A binder for this site on FlgB, a flagellar basal body rod protein from Clostridia, faces a mixed chemical problem. Methionines, leucines and aromatic rings make a greasy surface across the target's helices and N-terminal loop, with charged and hydroxyl-bearing side chains close beside them. All structures and outcomes below are computational predictions, with binding judged from a modelled interface and never measured.

Target sequence: MPLFDDRAVGALERGMDAMWLKQQVASHNIANVETPGYKAKKVEFKDVLRDTAQGPERLAKPVVEEDRDTQARPDGNNVQVEKEELELWKAYTQYSALTMRMSGKLSTLRYVINNTGK

Starting 80-residue minibinder: SNDEEAARIARRFLKRMLVPLEKVIKSGNPSKKDVKEAIKDIKRIAGESDSPKIKFMAKIVAILVKAIAAYTQKQIAAAQ

The binder's helix 1 lies against target L3, F4 and the stretch from V9 to M16. Its helix 3 runs from target W20 across Y95 to S103. Each trial is made on the best design so far and compared with it.

## Trial 1: L21A and I25A

Two helix 1 side chains shrink to alanine: L21, which rests on target F4, and I25, which touches target L3, F4 and L106. The pair is predicted to improve binding greatly and is carried forward.

A21 still meets F4, A25 only grazes L3 and L106, and binder L64 now reaches F4 too. Less bulk probably lets the helices settle around the target's loop, though neither swap can be credited separately.

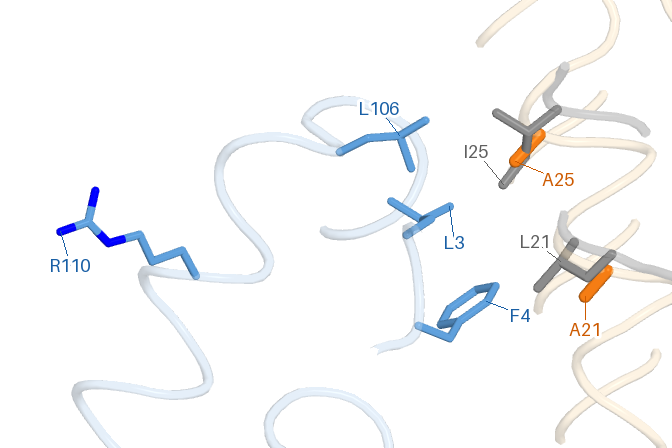
L21A and I25A beside target L3, F4, L106 and R110, with old side chains gray, new ones orange and target residues blue. Dashes in these pictures mark polar contacts in a single prediction; only those that persist from model to model count as bonds in the text.

## Trial 2: Y71I

Binder Y71, on helix 3 and just brushing target S103, becomes isoleucine. Predicted binding is about the same, so tyrosine stays. The isoleucine leans on target L106, a hydrophobic contact that brings no clear net benefit.

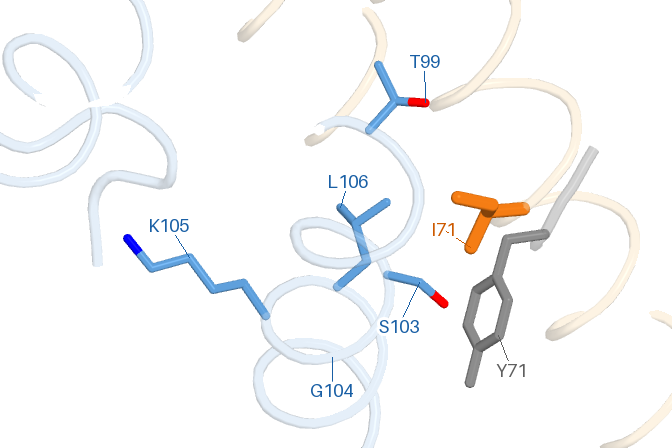
Y71I near target T99, S103, G104 and L106.

## Trial 3: R11K and A21E

On helix 1, R11 lies against target V9 and forms a salt bridge with E13, while A21 contacts target F4. With lysine and glutamate in their places, the variant scores far below the best design so far.

No reliable pose emerges. A carboxylate pressed against a phenyl ring is a plausible culprit, but the lysine may also contribute.

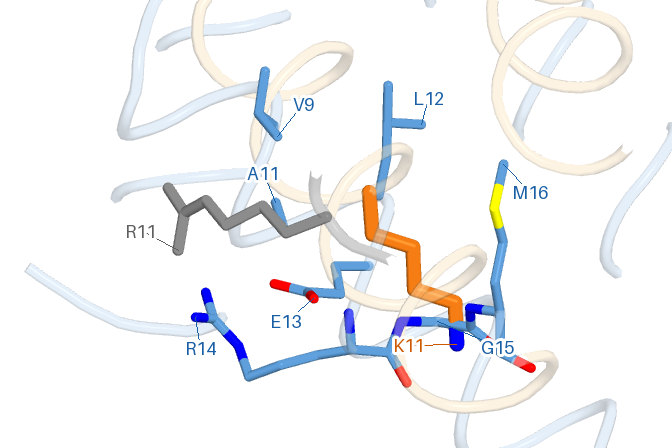
R11K shown as an overlay near target V9, E13 and M16.

## Trial 4: K15Y and E22A

Tyrosine replaces binder K15, which pairs with target D6 and touches V9. Alanine replaces binder E22, which lies along target P2, L3 and F4 and hydrogen-bonds to the L3 backbone. Together these helix 1 swaps are predicted to weaken binding.

Y15 keeps V9 but loses the salt bridge, and A22 has no lasting contact. Binder L18 picks up V9 while L64 lets go of F4. A looser hold on the target's N-terminal region is the likely cost.

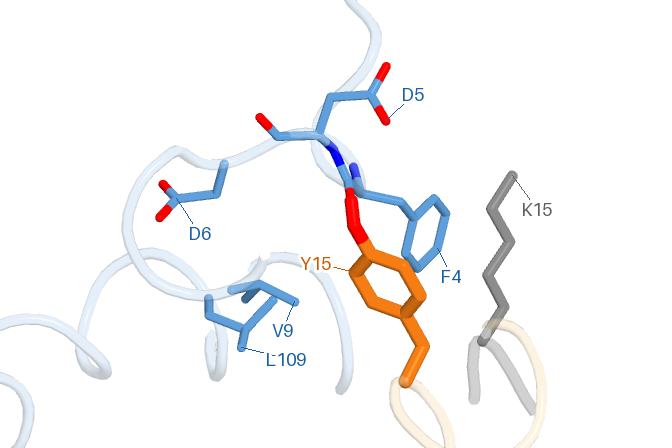
K15Y beside target F4, D6 and V9.

## Trial 5: L14R and E22Y

Binder L14, nestled against target E13 and M16, becomes arginine, and E22 trades its loop-binding carboxylate for a tyrosine ring. A large loss of binding is predicted.

The binder cannot be placed with confidence. Either a charge in the helix 1 packing surface or the removal of the L3 backbone's hydrogen-bond partner could be responsible.

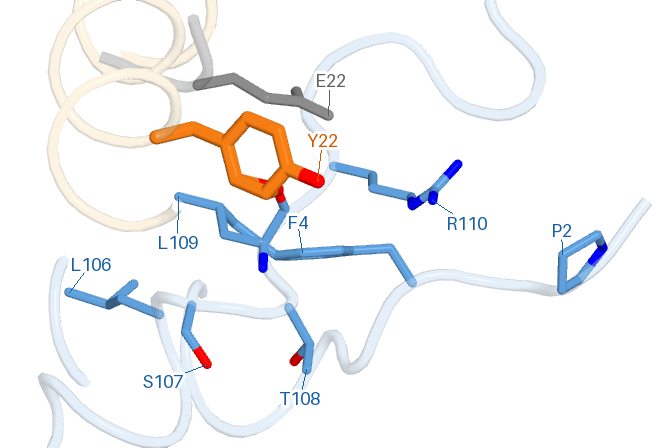
E22Y with target P2, F4, L106 and R110.

## Trial 6: E22A and F56L

Alanine again replaces binder E22 at the target's loop, now alongside leucine for F56, whose ring extends from helix 3 to target M19, W20 and Q23. This combination is predicted to impair binding severely.

There is no dependable pose to inspect. The drop exceeds that of trial 4, which also contains E22A, hinting that leucine cannot replace the broad aromatic surface.

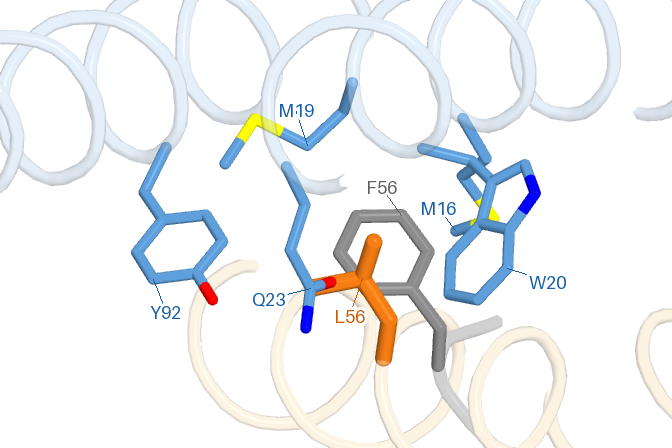
F56L among target M16, M19, W20 and Q23.

## Trial 7: L14R

Here arginine replaces binder L14, the neighbour of target E13 and M16, with no other change. The variant scores far below the best design so far.

Its placement is uncertain, but this swap alone is enough to cause a loss like that in trial 5. Although E13 offers an opposite charge nearby, the position probably needs a nonpolar group against M16 and the carbon stem of E13.

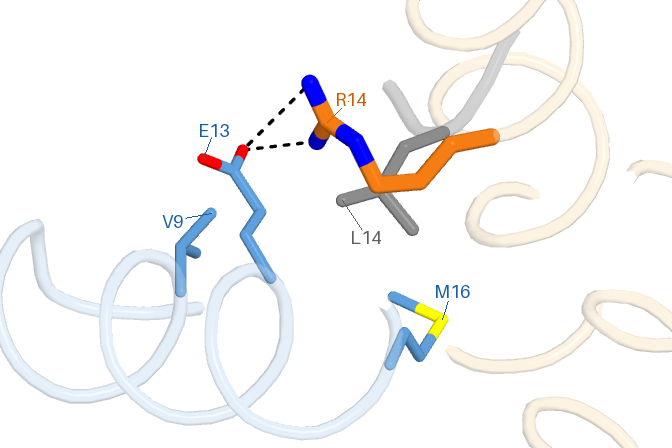
L14R next to target V9, E13 and M16.

## Trial 8: K53I

K53 on helix 3 makes a salt bridge with target D17 and lies against W20. Swapping it for isoleucine is predicted to weaken binding.

The binder adopts a different pose, with I53 on target F4. Lysine offers both a carbon chain for the tryptophan and a charged tip for the aspartate, which may help fix the binder's orientation.

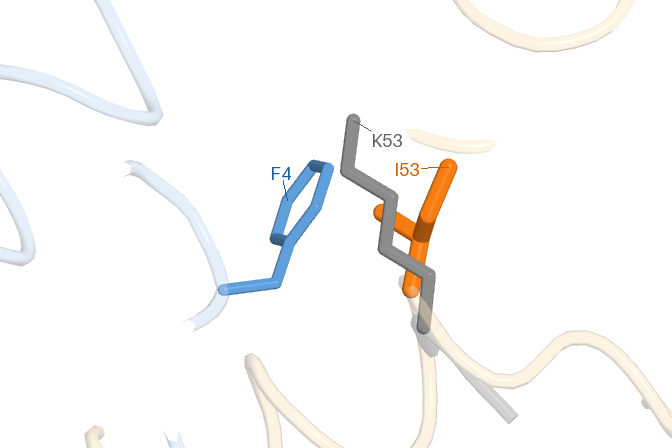
K53I shown as an overlay beside target F4.

## Trial 9: K53L

Leucine now takes the place of the same lysine at target D17 and W20. It too scores below the best design so far.

Again the pose changes and the new side chain meets target F4. Two differently branched hydrophobes behave alike, which points to the missing charge as the likely cause.

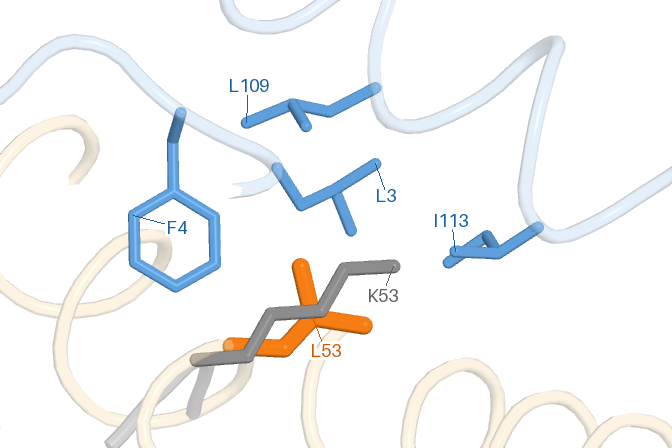
K53L shown as an overlay with target L3, F4, L109 and I113.

## Trial 10: R11M

Methionine replaces binder R11, which touches target V9 and pairs with E13. The swap is predicted to impair binding.

M11 still contacts E13 but cannot form a salt bridge, and the one between binder K15 and target D6 disappears as well. A long neutral chain seems insufficient at this acidic edge.

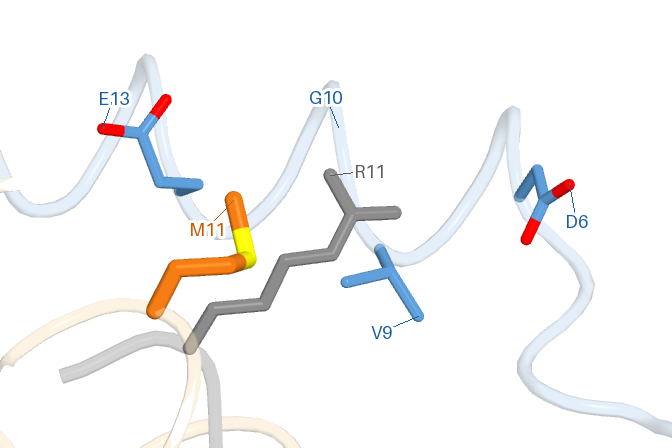
R11M near target D6, V9, G10 and E13.

## Trial 11: A21L and A67S

Binder A21, against target F4, returns to leucine, while A67 on helix 3, against target T99, becomes serine. Predicted binding weakens sharply.

No trustworthy pose is available. Renewed crowding at F4 would agree with trial 1, but burying a serine hydroxyl could also be costly.

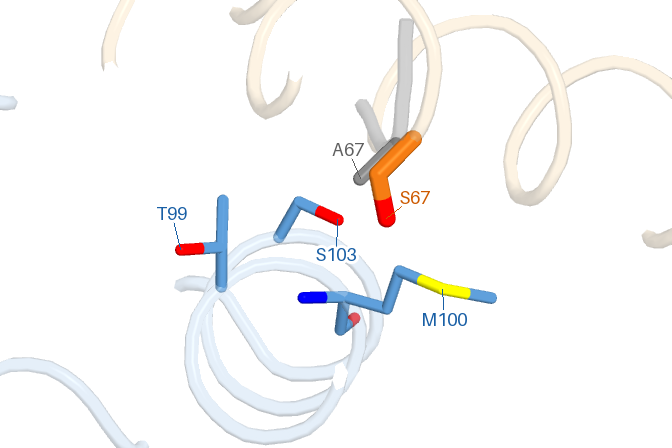
A67S shown as an overlay near target T99, M100 and S103.

## Trial 12: L64M

L64 on helix 3 spans target F4 and T99. With methionine there, the design scores about level with the best so far, and leucine is retained.

M64 keeps both partners and adds target L12 and M102. The position appears to accept either hydrophobe, with methionine's reach perhaps offset by the cost of ordering a flexible chain.

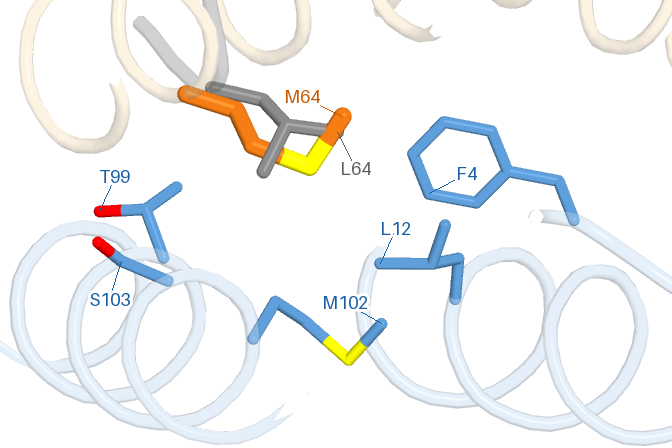
L64M among target F4, L12, T99 and M102.

## Trial 13: I68T

Threonine replaces I68, a helix 3 residue in only glancing contact with target F4. Predicted binding hardly changes, so isoleucine remains.

T68 hydrogen-bonds to target S103. Elsewhere, the backbone of binder A25 bonds to target R110, and binder K26 meets target L3. New hydrogen bonds replace ones made with water, which may explain the lack of gain.

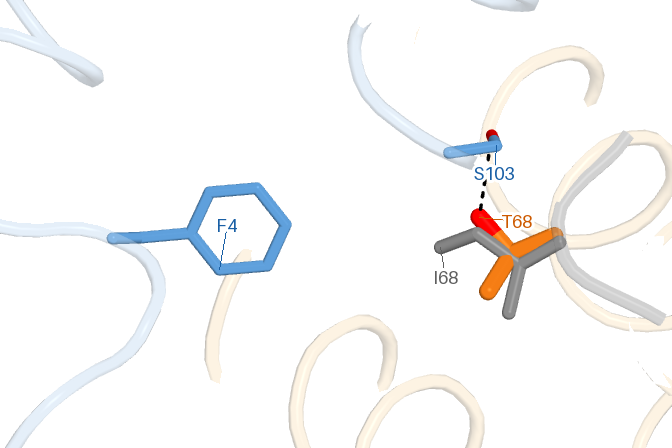
I68T beside target F4 and S103.

## Trial 14: I60Q

I60, in the middle of helix 3 against target M16 and Y95, becomes glutamine. This is predicted to strengthen binding greatly, and the swap is kept.

Q60 holds both contacts, and its backbone now hydrogen-bonds to Y95. The binder's A25 backbone bonds to target R110, its K26 reaches L3 and its L64 reaches L12, although K15 loses the salt bridge to target D6. Since the new bond at position 60 uses the backbone, the benefit may come from shape: removing isoleucine's beta branch could let Y95 sit closer.

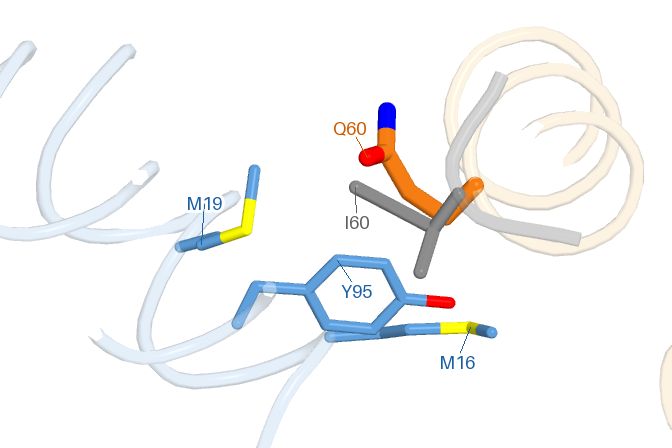
I60Q with target M16, M19 and Y95.

## Trial 15: A25P and I63L

Proline replaces binder A25, whose backbone bonds to target R110, and leucine replaces I63, which rests on target Y95 from helix 3. The result scores far below the glutamine-bearing best design so far.

The model finds no convincing arrangement. Proline lacks a backbone NH and may distort helix 1, though altered packing at Y95 cannot be excluded.

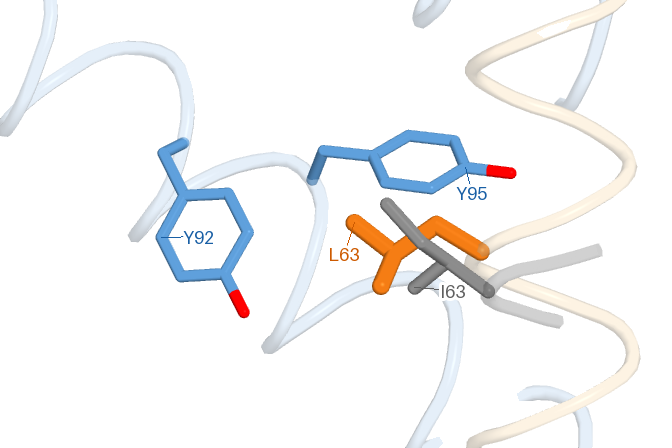
I63L shown as an overlay beside target Y92 and Y95.

## Trial 16: K26L and Q60L

Leucine goes in at two binder positions: K26, which touches target L3, and Q60, which contacts target M16 and Y95. The pair is predicted to improve binding, and both swaps are carried forward.

L26 stays on L3. L60 keeps its partners and the backbone bond to Y95, and adds target M19. Binder I63 also gains target Y92, and Y71 gains M100. Leucine, like glutamine, has no beta branch, and it plausibly suits the methionines better, but the gain could come from either swap.

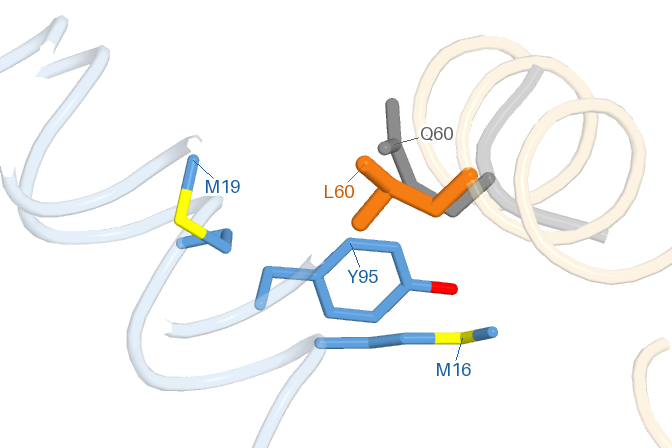
Q60L against target M16, M19 and Y95.

## Trial 17: L18R and P52S

L18 on helix 1, seated on target F4 and L12, becomes arginine. P52 on helix 3, which only skims target W20, becomes serine. These swaps are predicted to impair binding heavily.

The pose is too uncertain to read. A charge in the hydrophobic patch is the likelier cause, although the proline may matter to the start of its helix.

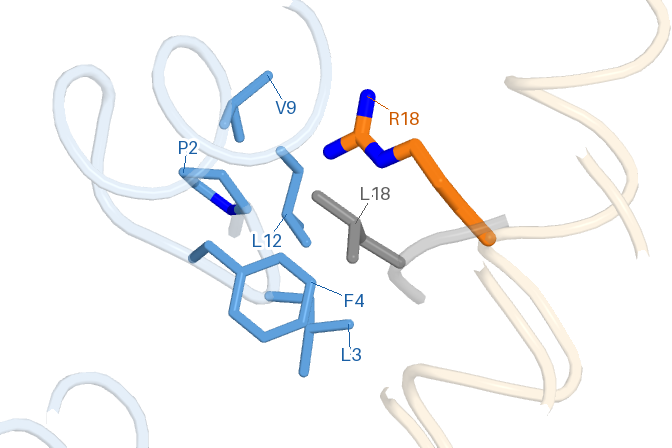
L18R near target L3, F4, V9 and L12.

## The design and its site

The best design overall comes from trial 16. It carries L21A, I25A, K26L and I60L, and scores far above the start.

Final sequence: SNDEEAARIARRFLKRMLVPAEKVALSGNPSKKDVKEAIKDIKRIAGESDSPKIKFMAKLVAILVKAIAAYTQKQIAAAQ

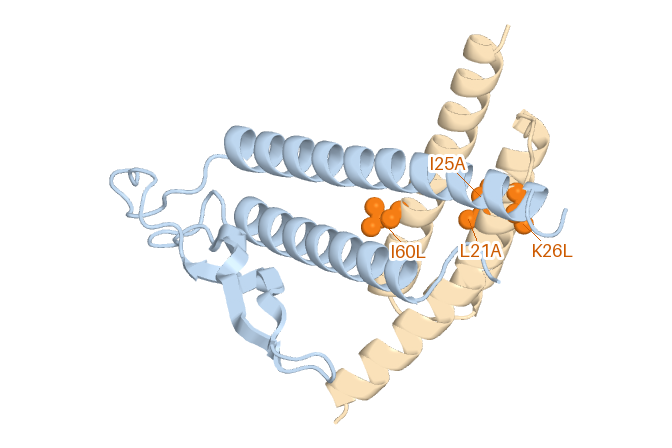
The whole final complex, with the target pale blue, the binder pale orange and side chains that differ from the start as orange spheres.

The predictions favor a hydrophobic centre, with binder L14, L18, F56, L60 and L64 covering target F4, L12, M16, M19, W20 and Y95. The case for L14 rests on a single swap, while those for L18 and F56 rest on paired ones. At binder position 60, the better designs have glutamine or leucine instead of beta-branched isoleucine. Near the target's loop, they have small residues at 21 and 25, and the best adds leucine at 26.

Around that centre, the predictions favor matched polar partners: binder R11 for target E13, K53 for D17 and, less certainly, E22 for the L3 backbone. Binder positions 64, 68 and 71 tolerate the alternatives tried, but added contacts there bring no clear predicted gain. Avoid arginine at 14 and nonpolar replacements at 11 or 53. On the weaker evidence of paired swaps, also avoid charge at 18 or 21, bulk at 21 and proline at 25.